Designing a Minibinder for a Bacterial Nucleotidyl Transferase Domain

How does a small protein grip a surface that mixes acidic, basic and greasy side chains? Charged groups give up water when buried and need partners in return, while hydrocarbon needs a close fit. A bacterial polymerase nucleotidyl transferase domain-containing protein poses this problem for a 90-residue minibinder. Every structure and binding effect described here is computed, not measured.

Target sequence: MIDIEALKPQIVEKLKPLNPKRIILFGSYAYGTPSEESDLDLCIITESAGTKIEKKSKIRNALKDIVIAKDILVENEEYYLSHSDENWINTALYDARHKGKVLYEQK

Starting binder: MRLLSMADIDFPFAGHAYHLRAELLEIGGELWFRVTVRADDGRRYTFVFPVRRADRGVEAIYRRIRRAESRRLARRVARRALKASRRALQ

Co-folded model of the target and the binder:
């Protein structure tokens, strides 16, 4: 069984060099009952340049030593805020914002 | 053909790394999913099905992978195909 409490600080340590604005854990590891088949659901808020594919690739590479299925969302803050209000109930971004655990937030 | 959105999931299975991507496509005014599964040893599967028949599309993914690989991998691929497809619609 994956020890999410031990993973949280490792996730933050590995992702901080990418200068994220926010790292959010959502899904079953944040507010559900995770199983052996559960994904590590992460939402990364960043203003860094590049395509979404390029940003996800850098994040995946930074987390490569954490061997677990990963579902990674990457958005800038404007998109995140505009696509996670009451008009977006039942979406991943809504859940990340309203039910997720903020692991890291830049000052 | 126009790409509207996509989602991806990486997962390990039986000593290999897999990358699954679901793309939401607009073709002639209709919505389609294209699901690609890639293993680190070069194995690759591609599926295309209409959004309105996504349940049958995911079922077809399961059957194809089960026939080609194993029941356990097929279940993992199908579950993640469903999750990624739902993400791409959001």

The binder's first strand runs past the target's basic K56 and R60 and its hydrophobic V67, I68 and A69. Its second helix faces the target's acidic E37, D39, D41 and D71. Each step is compared with the parent sequence, meaning the best design so far.

1. The binder's F11 packs against target A69, while its R87 forms salt bridges with target D41 and D71 and rests on A92. In the model, do F11L and R87W together tighten or loosen the complex? They loosen it greatly, and the parent sequence stays. No reliable pose emerges. Tryptophan cannot supply arginine's charge and leucine offers less surface than phenylalanine, so either could be responsible.

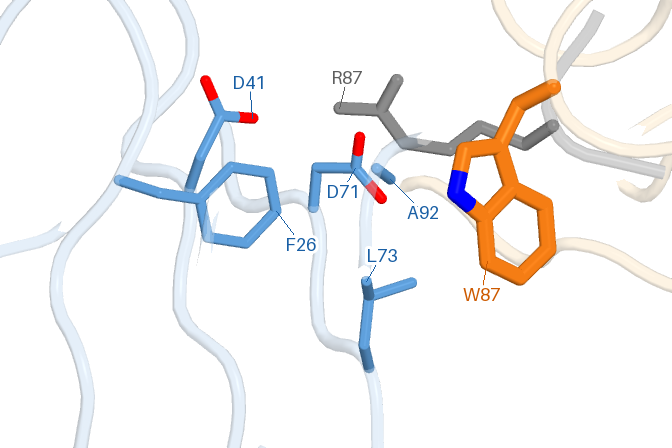
R87W laid onto the parent's pose near target D41, D71 and A92, with the old side chain gray, the new one orange and target residues blue. Each close-up shows one of several predicted models, with close polar atoms joined by dashes; the text goes by what most predictions agree on, which may be fewer bonds.

2. The binder's R80 hydrogen-bonds to the backbone of target E37 and pairs with D39. Is R80L predicted to impair binding? Yes, severely, and it is discarded. The model cannot place the variant with confidence. Leucine has neither a charge nor a side-chain hydrogen-bond donor, and this acidic loop probably needs at least one.

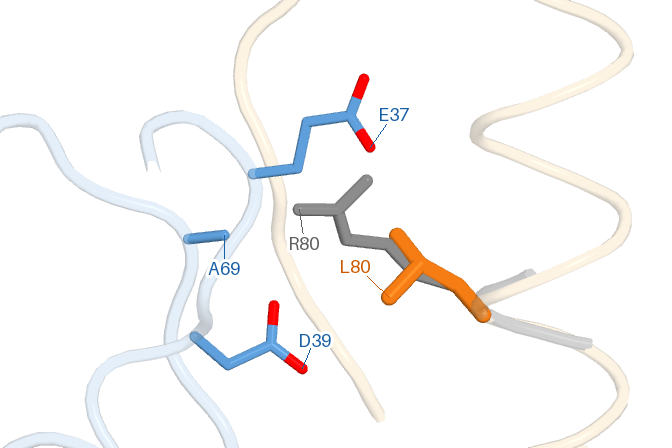
R80L laid onto the parent's pose, beside target E37 and D39.

3. D55, in the binder's first helix, has no lasting contact with the target. With D55R, would the binder be expected to hold on more firmly? Yes, far more firmly, and this variant becomes the parent sequence. R55 makes no steady contact either, so the contacts do not explain the gain. An effect on the binder's fold or overall charge is possible.

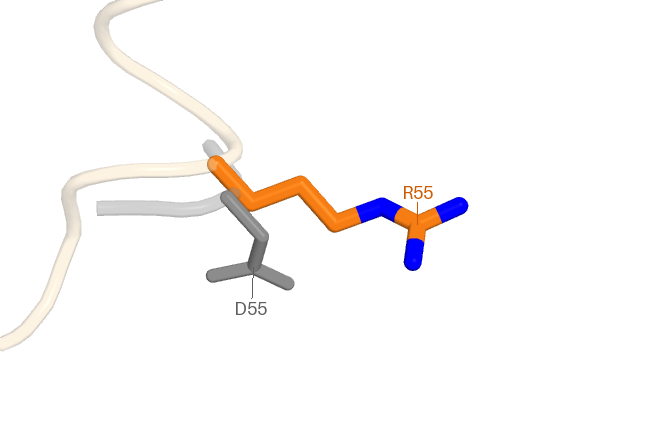
D55R, with no target residue close enough to be drawn.

4. The binder's D8 forms salt bridges with target K56 and R60, plus a backbone hydrogen bond to R60. Its D10 also pairs with and packs on R60, and bonds backbone to backbone with target K70. Can D8H with D10L be regarded as beneficial for predicted binding? No, the pair is highly detrimental and is dropped. No dependable pose remains, plausibly because two negative charges facing a basic patch disappear at once.

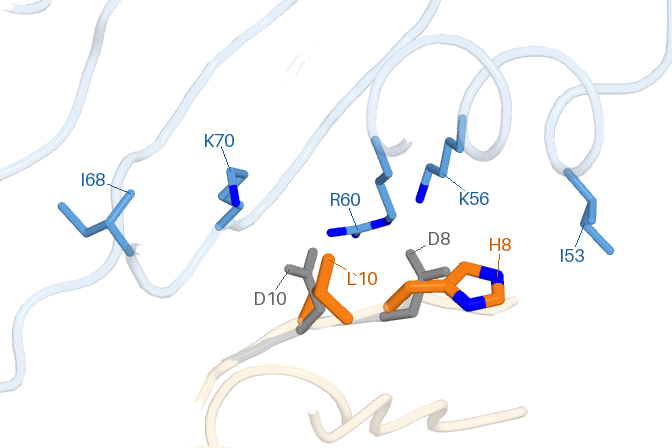
D8H and D10L laid onto the parent's pose, near target K56, R60 and K70.

5. The binder's D8 bridges target K56 and R60, whereas its I65, in the first helix, has no steady target contact. Is D8E with I65F a gain, a loss or neutral for modelled binding? A large loss, so the parent stands. E8 retains only the salt bridge to R60, F65 stays off the interface, and binder H19 now packs on R60. The longer acid may fit poorly, though this step cannot separate it from I65F.

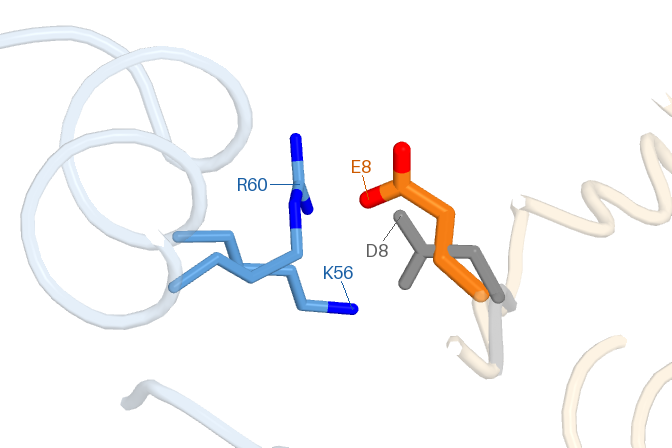
D8E beside target K56 and R60.

6. The binder's K83 pairs with target D39, D41 and D71, and its R87 shares the last two. Would K83S with R87E be a predicted gain or loss? A heavy loss, and neither is kept. The variant finds no convincing pose. Removing one positive charge and reversing another probably turns attraction to this acidic cluster into repulsion.

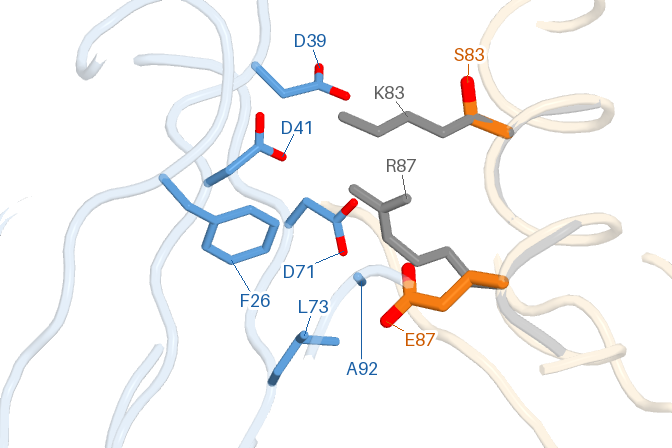
K83S and R87E laid onto the parent's pose, near target D39, D41 and D71.

7. Binder D8 pairs with target K56 and R60, and binder R76 with target E37. Do D8A and R76P tighten or loosen the computed complex? They loosen it sharply, leaving the parent in place. The pose becomes uncertain. Both replacements remove salt bridges, and proline may also distort the binder's second helix.

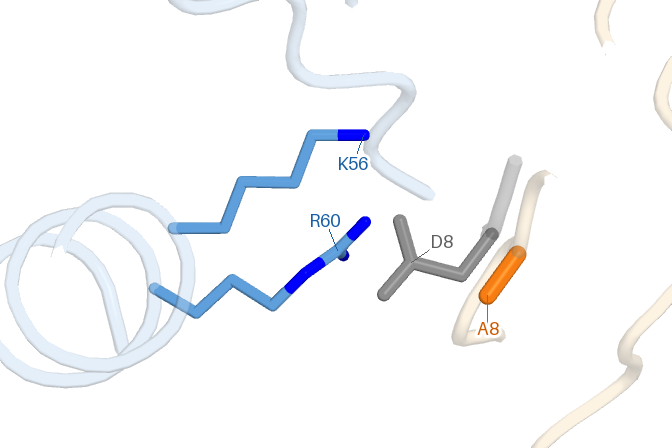
D8A beside target K56 and R60.

8. The binder's S85 has no steady target contact, while its terminal Q90 packs on target T91 and hydrogen-bonds to the backbone of A92. Are S85L and Q90E predicted to impair binding? No, they improve it, and both enter the parent sequence. E90 keeps glutamine's contacts, and L85 adds none. Elsewhere, binder H19 packs on and hydrogen-bonds to target R60, while binder D8 lets go of R60. Leucine may steady the helix, but neither replacement can be credited alone.

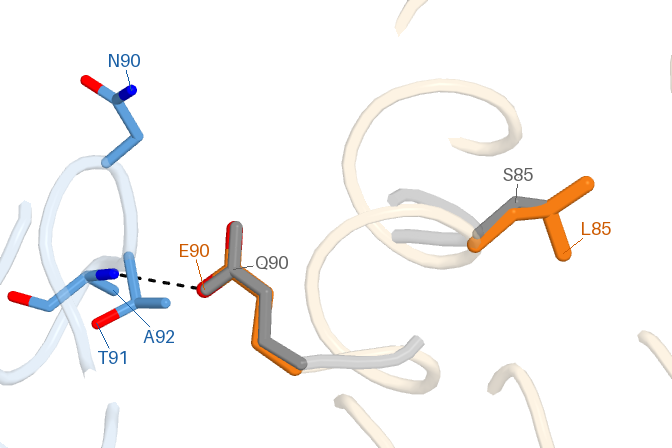
S85L and Q90E, with target N90, T91 and A92.

9. In this parent, the binder's D8 pairs only with target K56. With D8E alone, would the binder be expected to grip more firmly? No, much less firmly, so aspartate stays. E8 pairs with target R60 instead, and binder H19 loses its hydrogen bond to R60. Since the charge is unchanged, the extra methylene probably misplaces the carboxylate, which would also fit step 5.

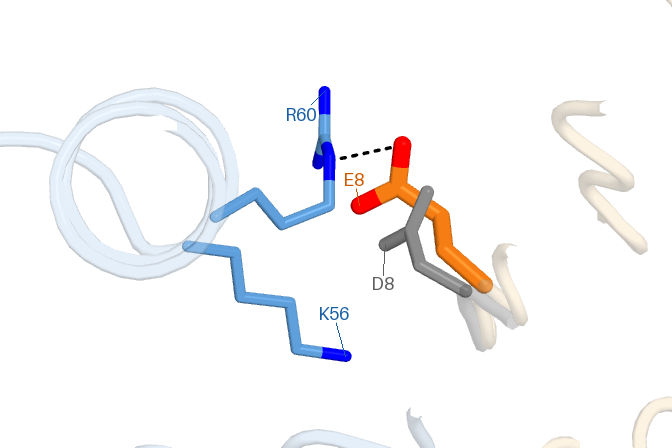
D8E with target K56 and R60.

10. H19, on the binder's second strand, packs on and hydrogen-bonds to target R60. Can H19E be considered beneficial in the model? No, it is strongly detrimental and is rejected. E19 makes no steady contact, although an acid might seem a natural partner for arginine. Binder D8 regains R60 and binder D10 pairs with target K70, but binder R87 loses target D41. Another acid may overcrowd the area with negative charge, though these mixed changes leave the cause unclear.

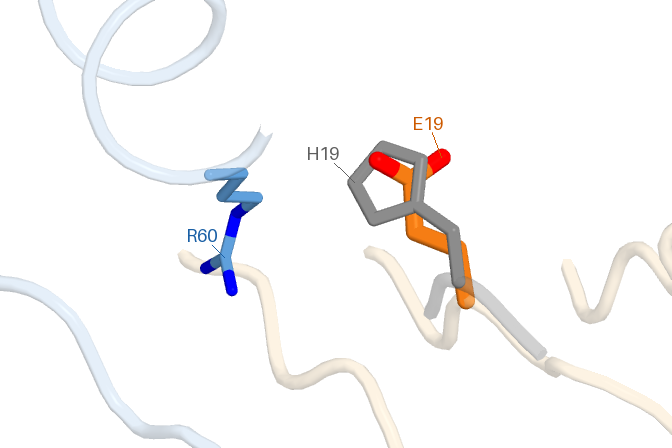
H19E near target R60.

11. The binder's M6 packs against target I53, and its T36, on the third strand, has no steady target contact. Does M6F with T36V count as a predicted gain, a loss or neutral? A gain, and both are carried forward. F6 packs against target K52, I53 and K56, while V36 stays off the interface. Binder D8 recovers target R60 as H19 releases it, and binder D10 adds a hydrogen bond to the backbone of target K70. The ring probably suits the isoleucine and the lysines' hydrocarbon stems, though V36 may help too.

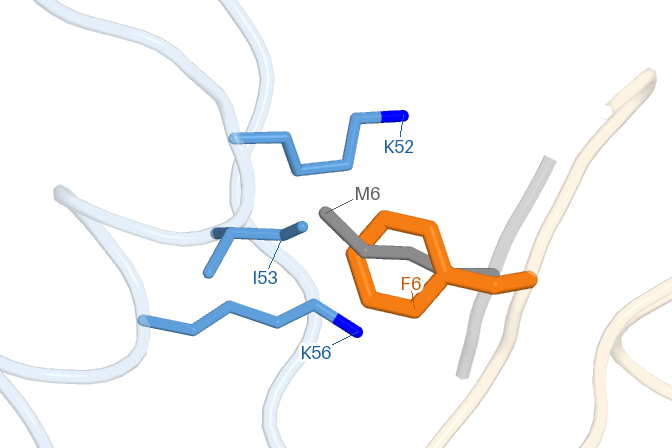
M6F with target K52, I53 and K56.

12. The binder's F6 now lies against target K52, I53 and K56. Would F6S be a gain or a loss for computed binding? A major loss, so phenylalanine remains. The model no longer settles on a pose. Small, polar serine presumably cannot cover the patch that methionine reaches in part and phenylalanine more fully.

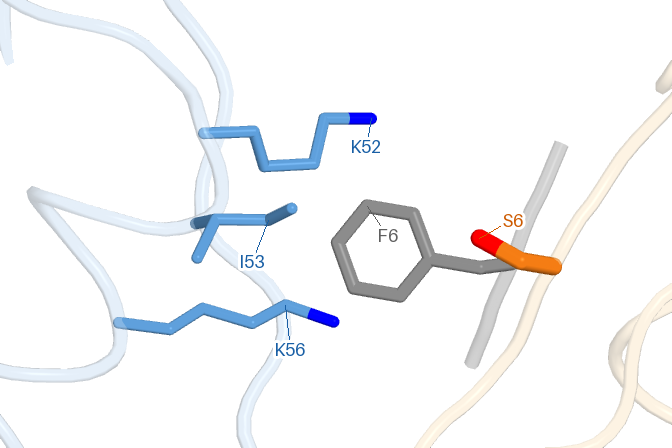
F6S with target K52, I53 and K56.

13. Binder D8 again bridges target K56 and R60, while binder R79 packs on target E37 and hydrogen-bonds to its backbone. In the model, do D8S and R79E tighten or loosen the complex? They loosen it greatly and are set aside. No trustworthy pose is found. Serine gives up the salt bridges and E79 would face another acid, so both may contribute.

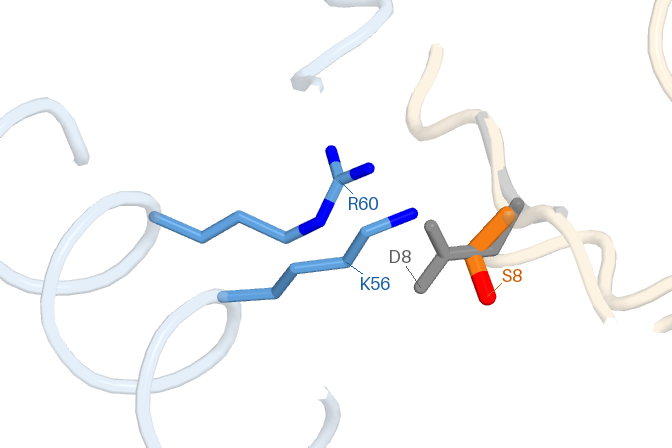
D8S laid onto the parent's pose, near target K56 and R60.

14. The binder's I9 packs against target D71, while its R87 pairs with D71 and rests on A92. Are I9L and R87Q expected to impair binding? Yes, badly, and the parent is retained. The variant has no well-defined pose. As in steps 1 and 6, position 87 loses its positive charge, a plausible cause, but leucine may also suit the strand less well than isoleucine.

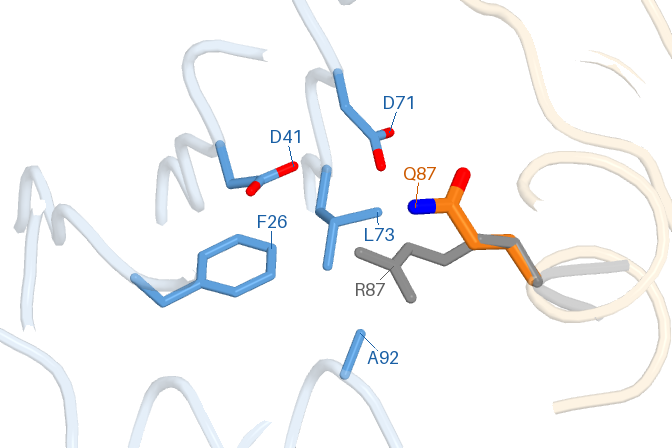
R87Q laid onto the parent's pose, near target D41, D71 and A92.

15. L82, in the binder's second helix, has no lasting target contact. With L82R, would the modelled binder hold on more firmly? No, about as firmly as before, and the parent is unchanged. R82 finds no steady partner either. Adding positive charge to this helix is apparently not enough in itself.

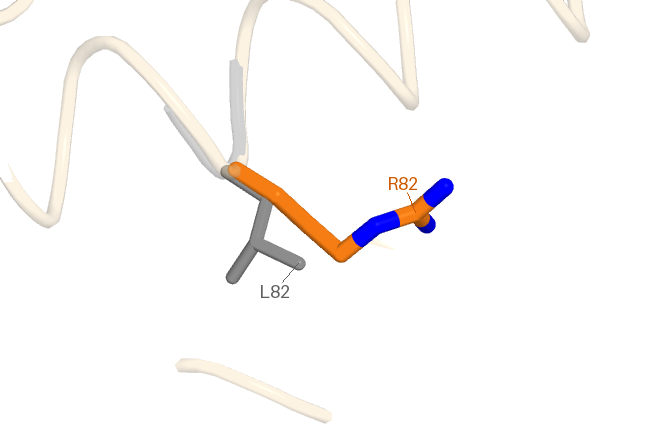
L82R, with no target residue near enough to be drawn.

16. Binder R79 packs on target E37 and bonds to its backbone, and binder E90 packs on target T91 and bonds to the backbone of A92. Can R79I with E90L be regarded as beneficial for predicted engagement? No, it is very detrimental, and neither is adopted. I79 only grazes target E37, and L90 only brushes target W88 and T91. Binder D10 trades a hydrogen bond to the backbone of target K70 for a salt bridge with that residue. The hydrocarbon side chains probably offer too little packing to repay the lost hydrogen bonds.

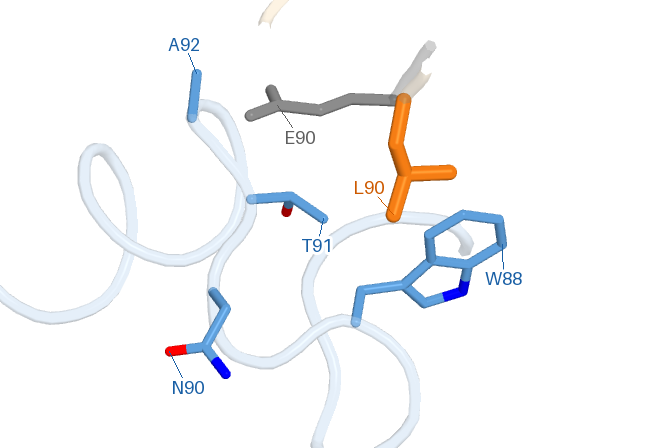
E90L with target W88, N90, T91 and A92.

The best design comes from step 11 and carries M6F, T36V, D55R, S85L and Q90E. It is predicted to bind far better than the starting design, with a confidently modelled interface.

Final binder: MRLLSFADIDFPFAGHAYHLRAELLEIGGELWFRVVVRADDGRRYTFVFPVRRARRGVEAIYRRIRRAESRRLARRVARRALKALRRALE

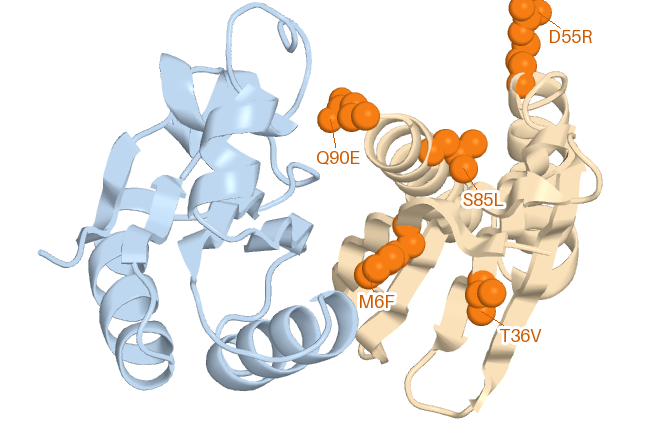
The final complex, with the target pale blue, the binder pale orange and side chains that differ from the start shown as orange spheres.

What does this target want from a binder? Along the first strand, the predictions favor a large hydrophobic residue at binder position 6, against target K52, I53 and K56, and short aspartates at 8 and 10, facing target K56 and R60. Binder I9, F11 and P12 pack along target V67 to A69 and D71, though none is tested alone.

Along the second helix, they favor keeping binder R76, R79, R80, K83 and R87 opposite target E37, D39, D41 and D71, with a polar residue at binder position 90 beside target T91 and A92. Of these, only R80 is tested by itself. Away from the interface, they favor arginine over aspartate at binder position 55, for reasons the contacts do not reveal.

The predictions argue against serine at binder position 6, glutamate at 8 or 19, and leucine at 80. More broadly, they discourage neutralizing or reversing the binder's paired charges, or putting proline in its contact helix.